# Antibody contacts on a charged helical face of a BTB domain protein

The chemical problem at this site was one of mixed character: acidic, basic and amide side chains crowded around a little nonpolar surface. An antibody had to satisfy the charges while packing against the carbon stems beneath them. The target was a BTB domain-containing protein from Rhizophagus irregularis. All structures and binding effects described here were computed, and none was measured.

Target sequence: MYTGRVKDVLTDLEEWIDLLYGSSRFIIPFLIQKCEKSISKYVNNDNVEEITKIATDCGAEQLLRYCQKLESKNRDALYLLDI

Starting Fv: VH: QVQLVQSGAEVKKPGSSVKVSCKASGYTFTDYDIHWVRQAPGQGLEWIGYIYPGDGDTEYNQKFKDKATITADESTNTAYMELSSLRSEDTAVYYCARGLLSFDYWGQGTLVTVSS VL: DIQMTQSPSTLSASVGDRVTITCSASSSVRAAHWYQQKPGKAPKLLIYTTSYLQSGVPARFSGSGSGTEFTLTISSLQPDDFATYYCHQFDGRPSTFGQGTKVEVK

The predicted pose of the binder on its target:
Amino acid sequence: MYTGRVKDVLTDLEEWIDLLYGSSRFIIPFLIQKCEKSISKYVNNDNVEEITKIATDCGAEQLLRYCQKLESKNRDALYLLDI
Amino acid sequence: QVQLVQSGAEVKKPGSSVKVSCKASGYTFTDYDIHWVRQAPGQGLEWIGYIYPGDGDTEYNQKFKDKATITADESTNTAYMELSSLRSEDTAVYYCARGLLSFDYWGQGTLVTVSS
Amino acid sequence: DIQMTQSPSTLSASVGDRVTITCSASSSVRAAHWYQQKPGKAPKLLIYTTSYLQSGVPARFSGSGSGTEFTLTISSLQPDDFATYYCHQFDGRPSTFGQGTKVEVK
Repeated sequence: MYTGRVKDVLTDLEEWIDLLYGSSRFIIPFLIQKCEKSISKYVNNDNVEEITKIATDCGAEQLLRYCQKLESKNRDALYLLDI
Repeated sequence: QVQLVQSGAEVKKPGSSVKVSCKASGYTFTDYDIHWVRQAPGQGLEWIGYIYPGDGDTEYNQKFKDKATITADESTNTAYMELSSLRSEDTAVYYCARGLLSFDYWGQGTLVTVSS
Repeated sequence: DIQMTQSPSTLSASVGDRVTITCSASSSVRAAHWYQQKPGKAPKLLIYTTSYLQSGVPARFSGSGSGTEFTLTISSLQPDDFATYYCHQFDGRPSTFGQGTKVEVK
């Protein structure tokens, strides 16, 4: 199970999301924070809406805040381009 | 332990300014927003705006855009809110709060009284 | 602006009662947060992201809801629970609070 070197074992988005659900269910704050940081590296315009829903389900406020800021900046950039 | 300690109560005349401080401790100051929330006597809570000390990003409730200026000093882990052109309806308790989307730790509040 | 409207504005209850406070958002929000405030004190976070209990908050507090309707429940009211309760959203801008629900002794 968890060994304290989660970063070395989990290298893709799906594994980090699974760990986020698990750590949220068992209320492991340190692990939730690790998952949030790792998931944020994969966030992009194509998946930000889905990741927002996942983070809401898990009460992952740091990840939610990150997604909010990304969506706000992307909307501003798209607005400027669509003039 | 996360703690937010605000400056003391202020009594001000109409037309003047006040600057309220909020000193943070017990966490990494640059990792969280500092929000400002006001509560007029006998009234509910009203969001003013926030600063993210990590990059200096601010956002204001449009109602307070010309009233409030929010700043932060990383070297002292202190956020500030300045209220300008004070009027009697600005009389309220002003809170700082740490947060992301919810506000999990609050300062004790600073009463600002504006009277002739 | 997303308006958060709480119901009821005032609630009279006795120790041991089940208390339910509702919060309606004027448009859909992803989550609501709940705070308790006692006279002369800062608000205290109880529930974040609709249903997550803040550390140190008694298990008799719970939250639920989605979309435009959110609920705070106190399963068995205790003397320490007489206070004013606020719902809160920070999905839209500006961030807004409900007008408050005062829970007072019957």

HC and LC mark the antibody's heavy and light chains, each numbered sequentially, and residues without a prefix belong to the target. Each mutant was made from the incumbent, the best design up to that point.

## The light chain and the edge of CDR-H1

Against the starting design, HC Y32W with LC Y52T likely lost heavily on binding. HC Y32, in CDR-H1, had hydrogen-bonded to Q62. LC Y52, in CDR-L2, had hydrogen-bonded to S24 and the D57 backbone while lying against D57, C58 and G59. Threonine probably could not span that patch, but the mutant had no reliable pose to inspect.

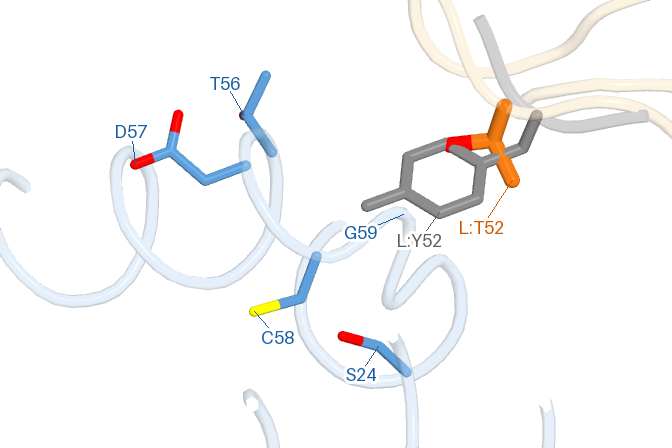
LC Y52T beside target S24 and T56 to G59, with the old side chain gray, the new one orange and target residues blue. These views use one predicted model apiece and draw its polar contacts as dashes; the text counts only contacts that most of the models share.

In the LC F90G and LC R93H mutant, predicted binding was weaker than in the incumbent. Both CDR-L3 residues had hydrogen-bonded to Q68, LC F90 through its backbone. Glycine only grazed Q68 and histidine made no lasting contact. The LC D91 backbone picked up Q68, but LC Y52 lost its bond to S24. Glycine may have loosened the loop.

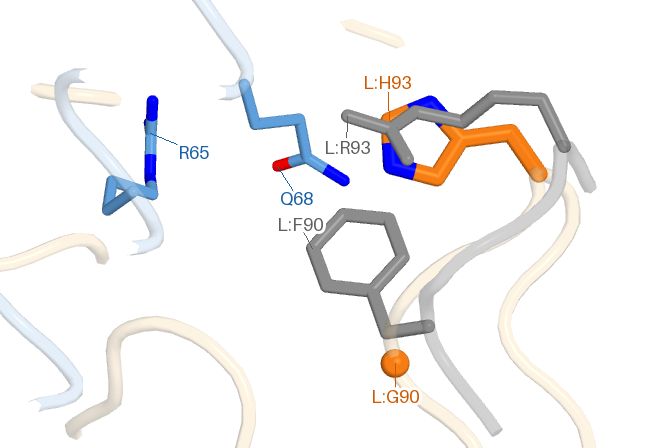
LC F90G and LC R93H with target R65 and Q68.

With HC D33S and LC Y48S, the binder was predicted to hold the target far less firmly. HC D33, in CDR-H1, had formed a salt bridge with R65, and the framework residue LC Y48 had rested against E61. Serine offered neither the charge nor the broad ring, and no dependable pose emerged.

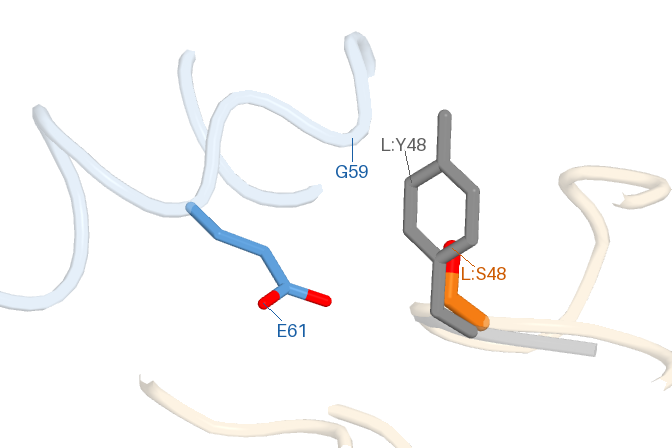
LC Y48S with target G59 and E61.

## The heavy-chain loops and their light-chain flank

HC Y52K with HC L100K likely lost to the incumbent by a wide margin. HC Y52, in CDR-H2, had only brushed K69, while HC L100, in CDR-H3, had packed against E61, Q62 and R65. The complex could not be placed with confidence. Two added positive charges near R65 and K69 were a plausible cause.

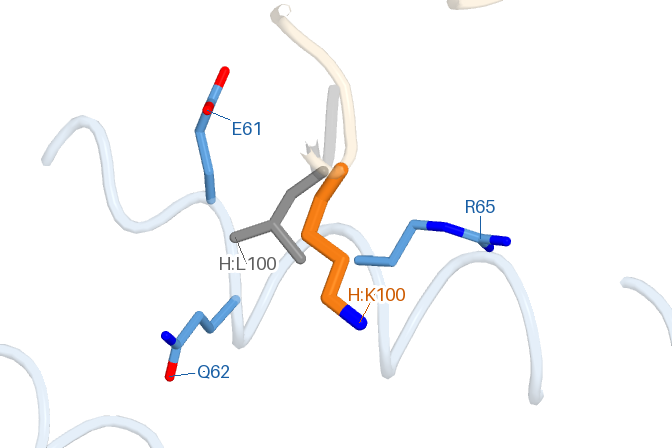
HC L100K, overlaid on the earlier design's pose, with target E61, Q62 and R65.

In the HC Y32R and LC Y52N mutant, modelled binding was much weaker, and the pose was uncertain. The changes replaced the tyrosines that had met Q62 and the patch around C58. Asparagine could still form hydrogen bonds but lacked the ring's reach and surface, although its effect could not be separated from the arginine's.

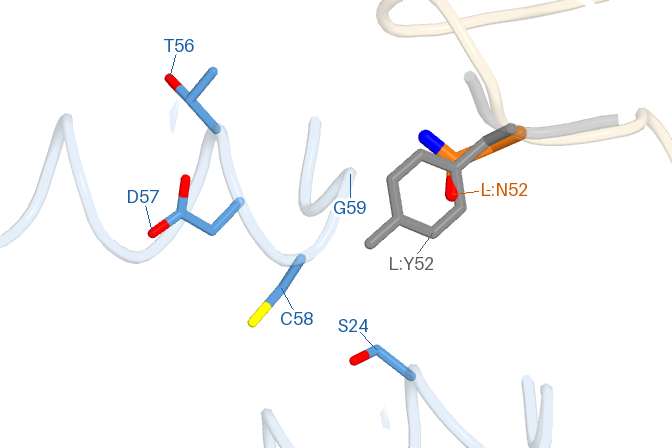
LC Y52N with target S24 and T56 to G59.

With HC L100D and LC Y48W, the predicted hold was far looser, and no trustworthy pose was found. Both original residues had packed against E61. Aspartate may have repelled that glutamate, and tryptophan may have been too bulky.

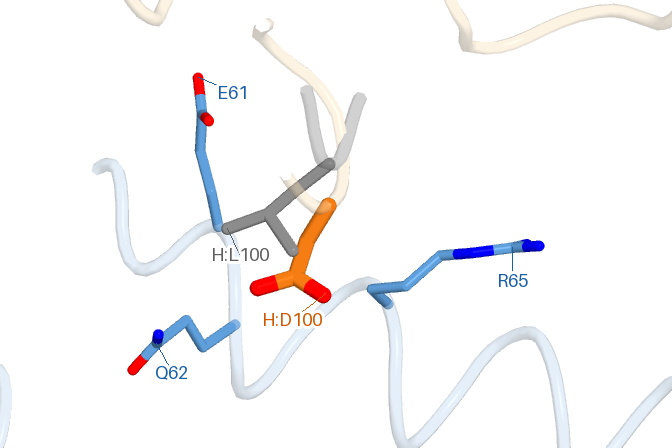
HC L100D with target E61, Q62 and R65.

HC D57Y with LC R30S likely fell far behind the incumbent on binding. HC D57, in CDR-H2, had formed a salt bridge with K69, and LC R30, in CDR-L1, had leaned on T52. Tyrosine removed the countercharge and serine shortened the reach. Without a credible pose, neither could be singled out.

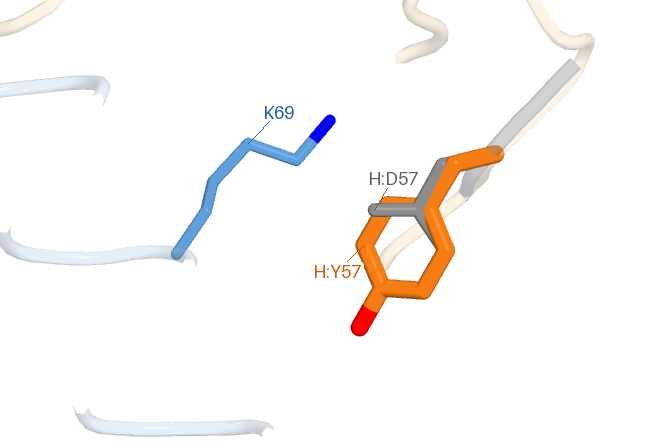
HC D57Y, overlaid on the earlier design's pose, with target K69.

In the HC Y52H and HC L101M mutant, predicted binding was stronger, and it became the incumbent. Histidine brushed K69 as tyrosine had. In CDR-H3, leucine had packed against L64 and R65, and methionine kept both while reaching E61 and Q68. LC Y48 also gained contact with G59. A longer, flexible nonpolar side chain plausibly fitted the helix better, though it was not tested alone.

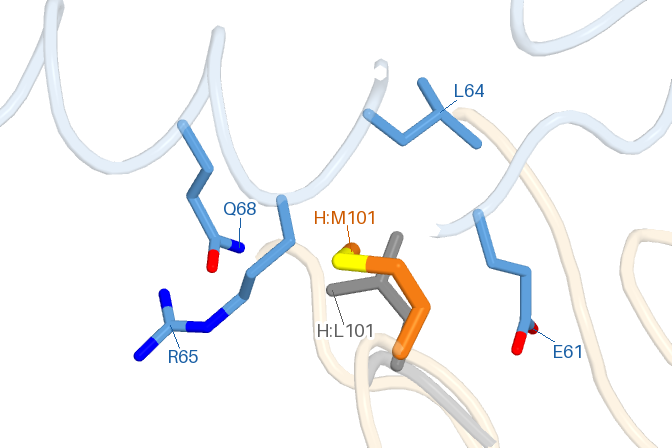
HC L101M with target E61, L64, R65 and Q68.

With HC Y50L and LC D91Q, the binder was expected to grip less firmly than the new incumbent. HC Y50, in CDR-H2, had hydrogen-bonded to R65, which leucine hardly reached. In CDR-L3, glutamine skimmed Q68 just as aspartate had. HC E59 gained a salt bridge to R65, apparently too little to compensate.

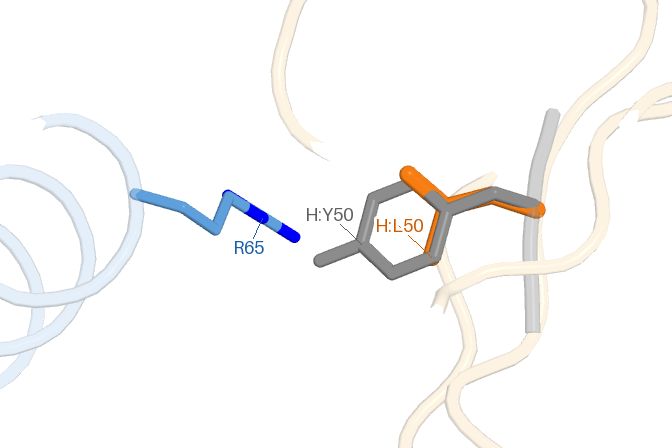
HC Y50L with target R65.

HC D55N with LC Y48F likely lost badly on binding and gave no reliable pose. One change removed a CDR-H2 charge near K69, and the other removed the hydroxyl from the ring against G59 and E61. HC D55 had bridged to K69 in the starting design but only grazed it in the incumbent, so the contacts did not explain so large a drop.

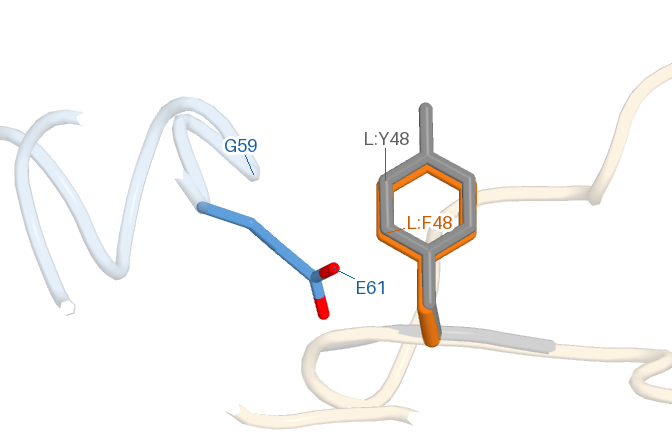
LC Y48F, overlaid on the earlier design's pose, with target G59 and E61.

## CDR-H3 and CDR-L2

In the HC L100R and LC T49D mutant, computed binding was far weaker, with no settled pose. Arginine put a positive charge where leucine had touched R65. Aspartate put a negative one where LC T49 had fitted against T56 and G59, near the target's acidic D57 and E61. Either charge could have been costly to bury.

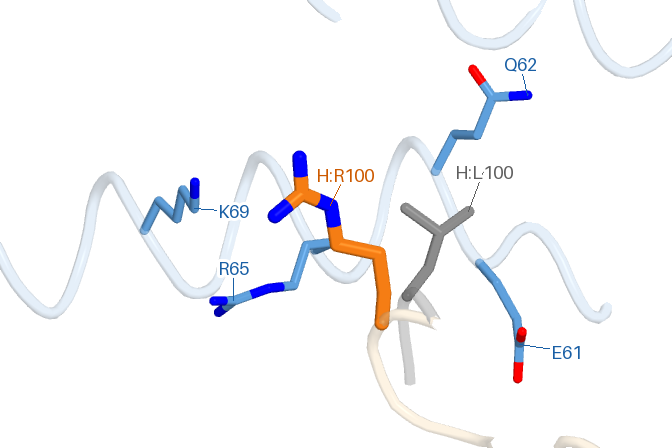
HC L100R, overlaid on the earlier design's pose, with target E61, Q62, R65 and K69.

With HC L100M and LC Y52T, the modelled hold was much less firm. Methionine kept leucine's contacts with E61, Q62 and R65, whereas threonine retained none of tyrosine's. HC Y50 switched its hydrogen bond from R65 to K69, HC Y32 bonded to Q33, and HC D33 packed against R65. The lost light-chain contacts were the likelier cause, consistent with the earlier LC Y52 replacements.

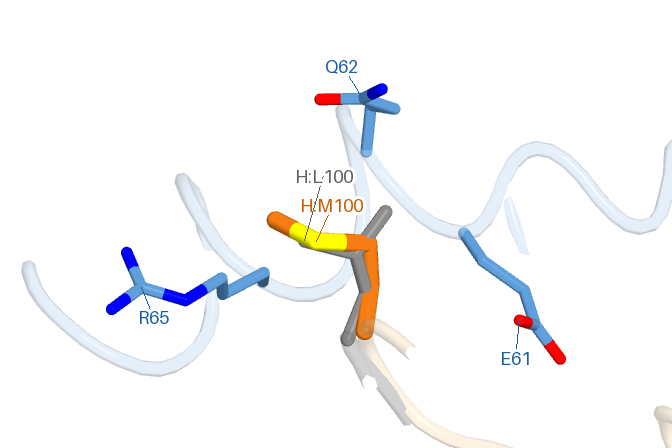
HC L100M with target E61, Q62 and R65.

Against the incumbent, HC L100N with HC M101Q likely lost on binding. Asparagine kept leucine's partners, while glutamine still met E61 and L64, hydrogen-bonded to Q68 and left R65. HC D57 gained a salt bridge to R65, but the hydrogen bonds from HC Y50 to R65 and LC R93 to Q68 disappeared. Amides probably paid more than nonpolar side chains to shed water here.

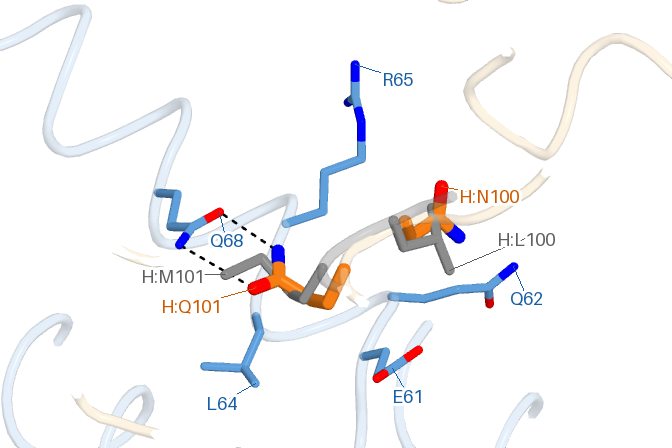
HC L100N and HC M101Q with target E61, Q62, L64, R65 and Q68.

## CDR-H2 and the surroundings of R65 and K69

In the HC Y50W and HC D55L mutant, predicted binding was much weaker, and the pose was unresolved. Tryptophan replaced the tyrosine that had bonded to R65 with a bulkier ring. Leucine removed the charge that had lain loosely beside K69. Both changes plausibly suited this basic patch poorly.

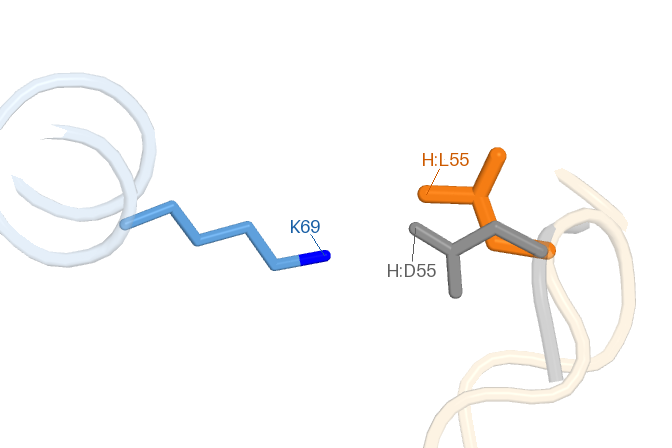
HC D55L, overlaid on the earlier design's pose, with target K69.

With HC D57E and LC Y48F, the binder was predicted to hold about as firmly as the incumbent, which stayed in place. Aspartate had only grazed R65 and K69, whereas the longer glutamate formed a salt bridge with K69. Phenylalanine kept E61 but lost G59. The effects may have cancelled, but the tie suggested that HC D55N had contributed to the earlier large loss alongside LC Y48F.

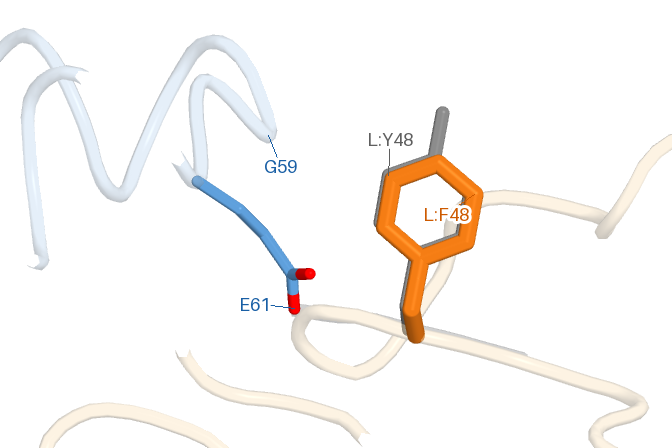
LC Y48F with target G59 and E61.

HC F103L with LC R93L likely won on binding, and became the incumbent. Neither residue at HC 103, in CDR-H3, made lasting contact with the target. LC R93 had hydrogen-bonded to Q68 but sat close to the like-charged R65, and leucine engaged neither. HC D57 regained its salt bridge with K69, while HC L100 lost contact with R65. Relief of repulsion may have helped, as may a shift in loop packing. Removing the arginine had not sufficed when LC R93H accompanied LC F90G.

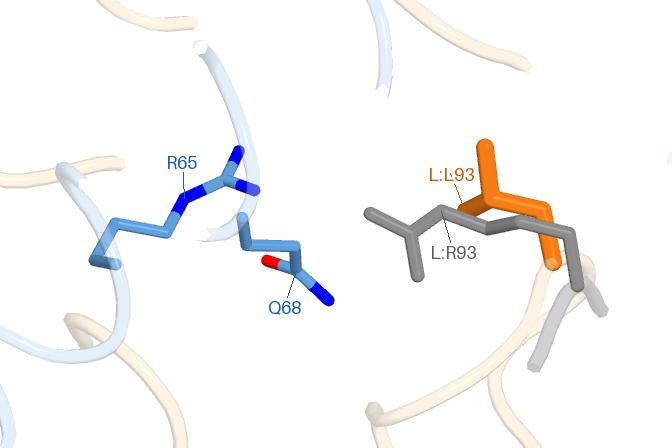
LC R93L with target R65 and Q68.

## The whole interface

The best design carried HC Y52H, HC L101M, HC F103L and LC R93L. It was predicted to bind far better than the start, with moderate confidence in the modelled interface.

Final Fv: VH: QVQLVQSGAEVKKPGSSVKVSCKASGYTFTDYDIHWVRQAPGQGLEWIGYIHPGDGDTEYNQKFKDKATITADESTNTAYMELSSLRSEDTAVYYCARGLMSLDYWGQGTLVTVSS VL: DIQMTQSPSTLSASVGDRVTITCSASSSVRAAHWYQQKPGKAPKLLIYTTSYLQSGVPARFSGSGSGTEFTLTISSLQPDDFATYYCHQFDGLPSTFGQGTKVEVK

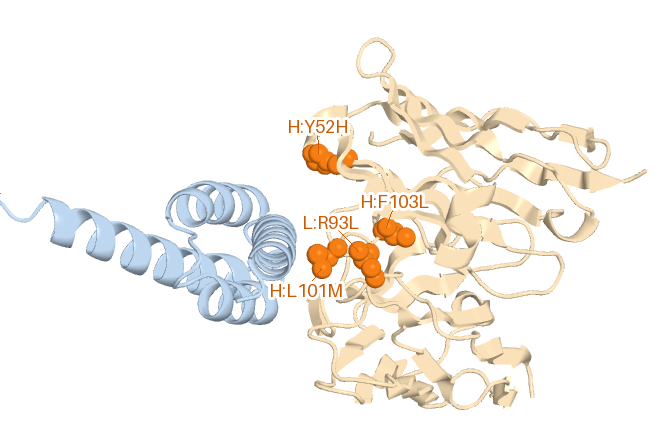
The final complex, with the target pale blue, the binder pale orange and side chains that differ from the start as orange spheres.

Because changes came in pairs, the preferences at individual positions remained inferences. Around R65 and K69, the predictions favored acidic and hydrogen-bonding partners: HC D33 and HC Y50 for the arginine, and HC D55 and HC D57 for the lysine, with glutamate tolerated at HC 57. Along the helix from E61 to Q68, they favored nonpolar packing by HC L100 and HC M101, beside the hydrogen bonds from HC S102 to E61.

On the light chain, they favored tyrosine at LC 52 for S24 and D57 to G59, an aromatic ring of similar size at LC 48, and a small neutral side chain at LC 49. LC F90 packed against R65 and held Q68 through its backbone, while LC R30 touched T52 and bridged to E71 in the final model. The predictions argued against charged or amide side chains in the CDR-H3 packing positions, shrinking LC Y52, removing the heavy-chain acids, and placing positive charge near R65.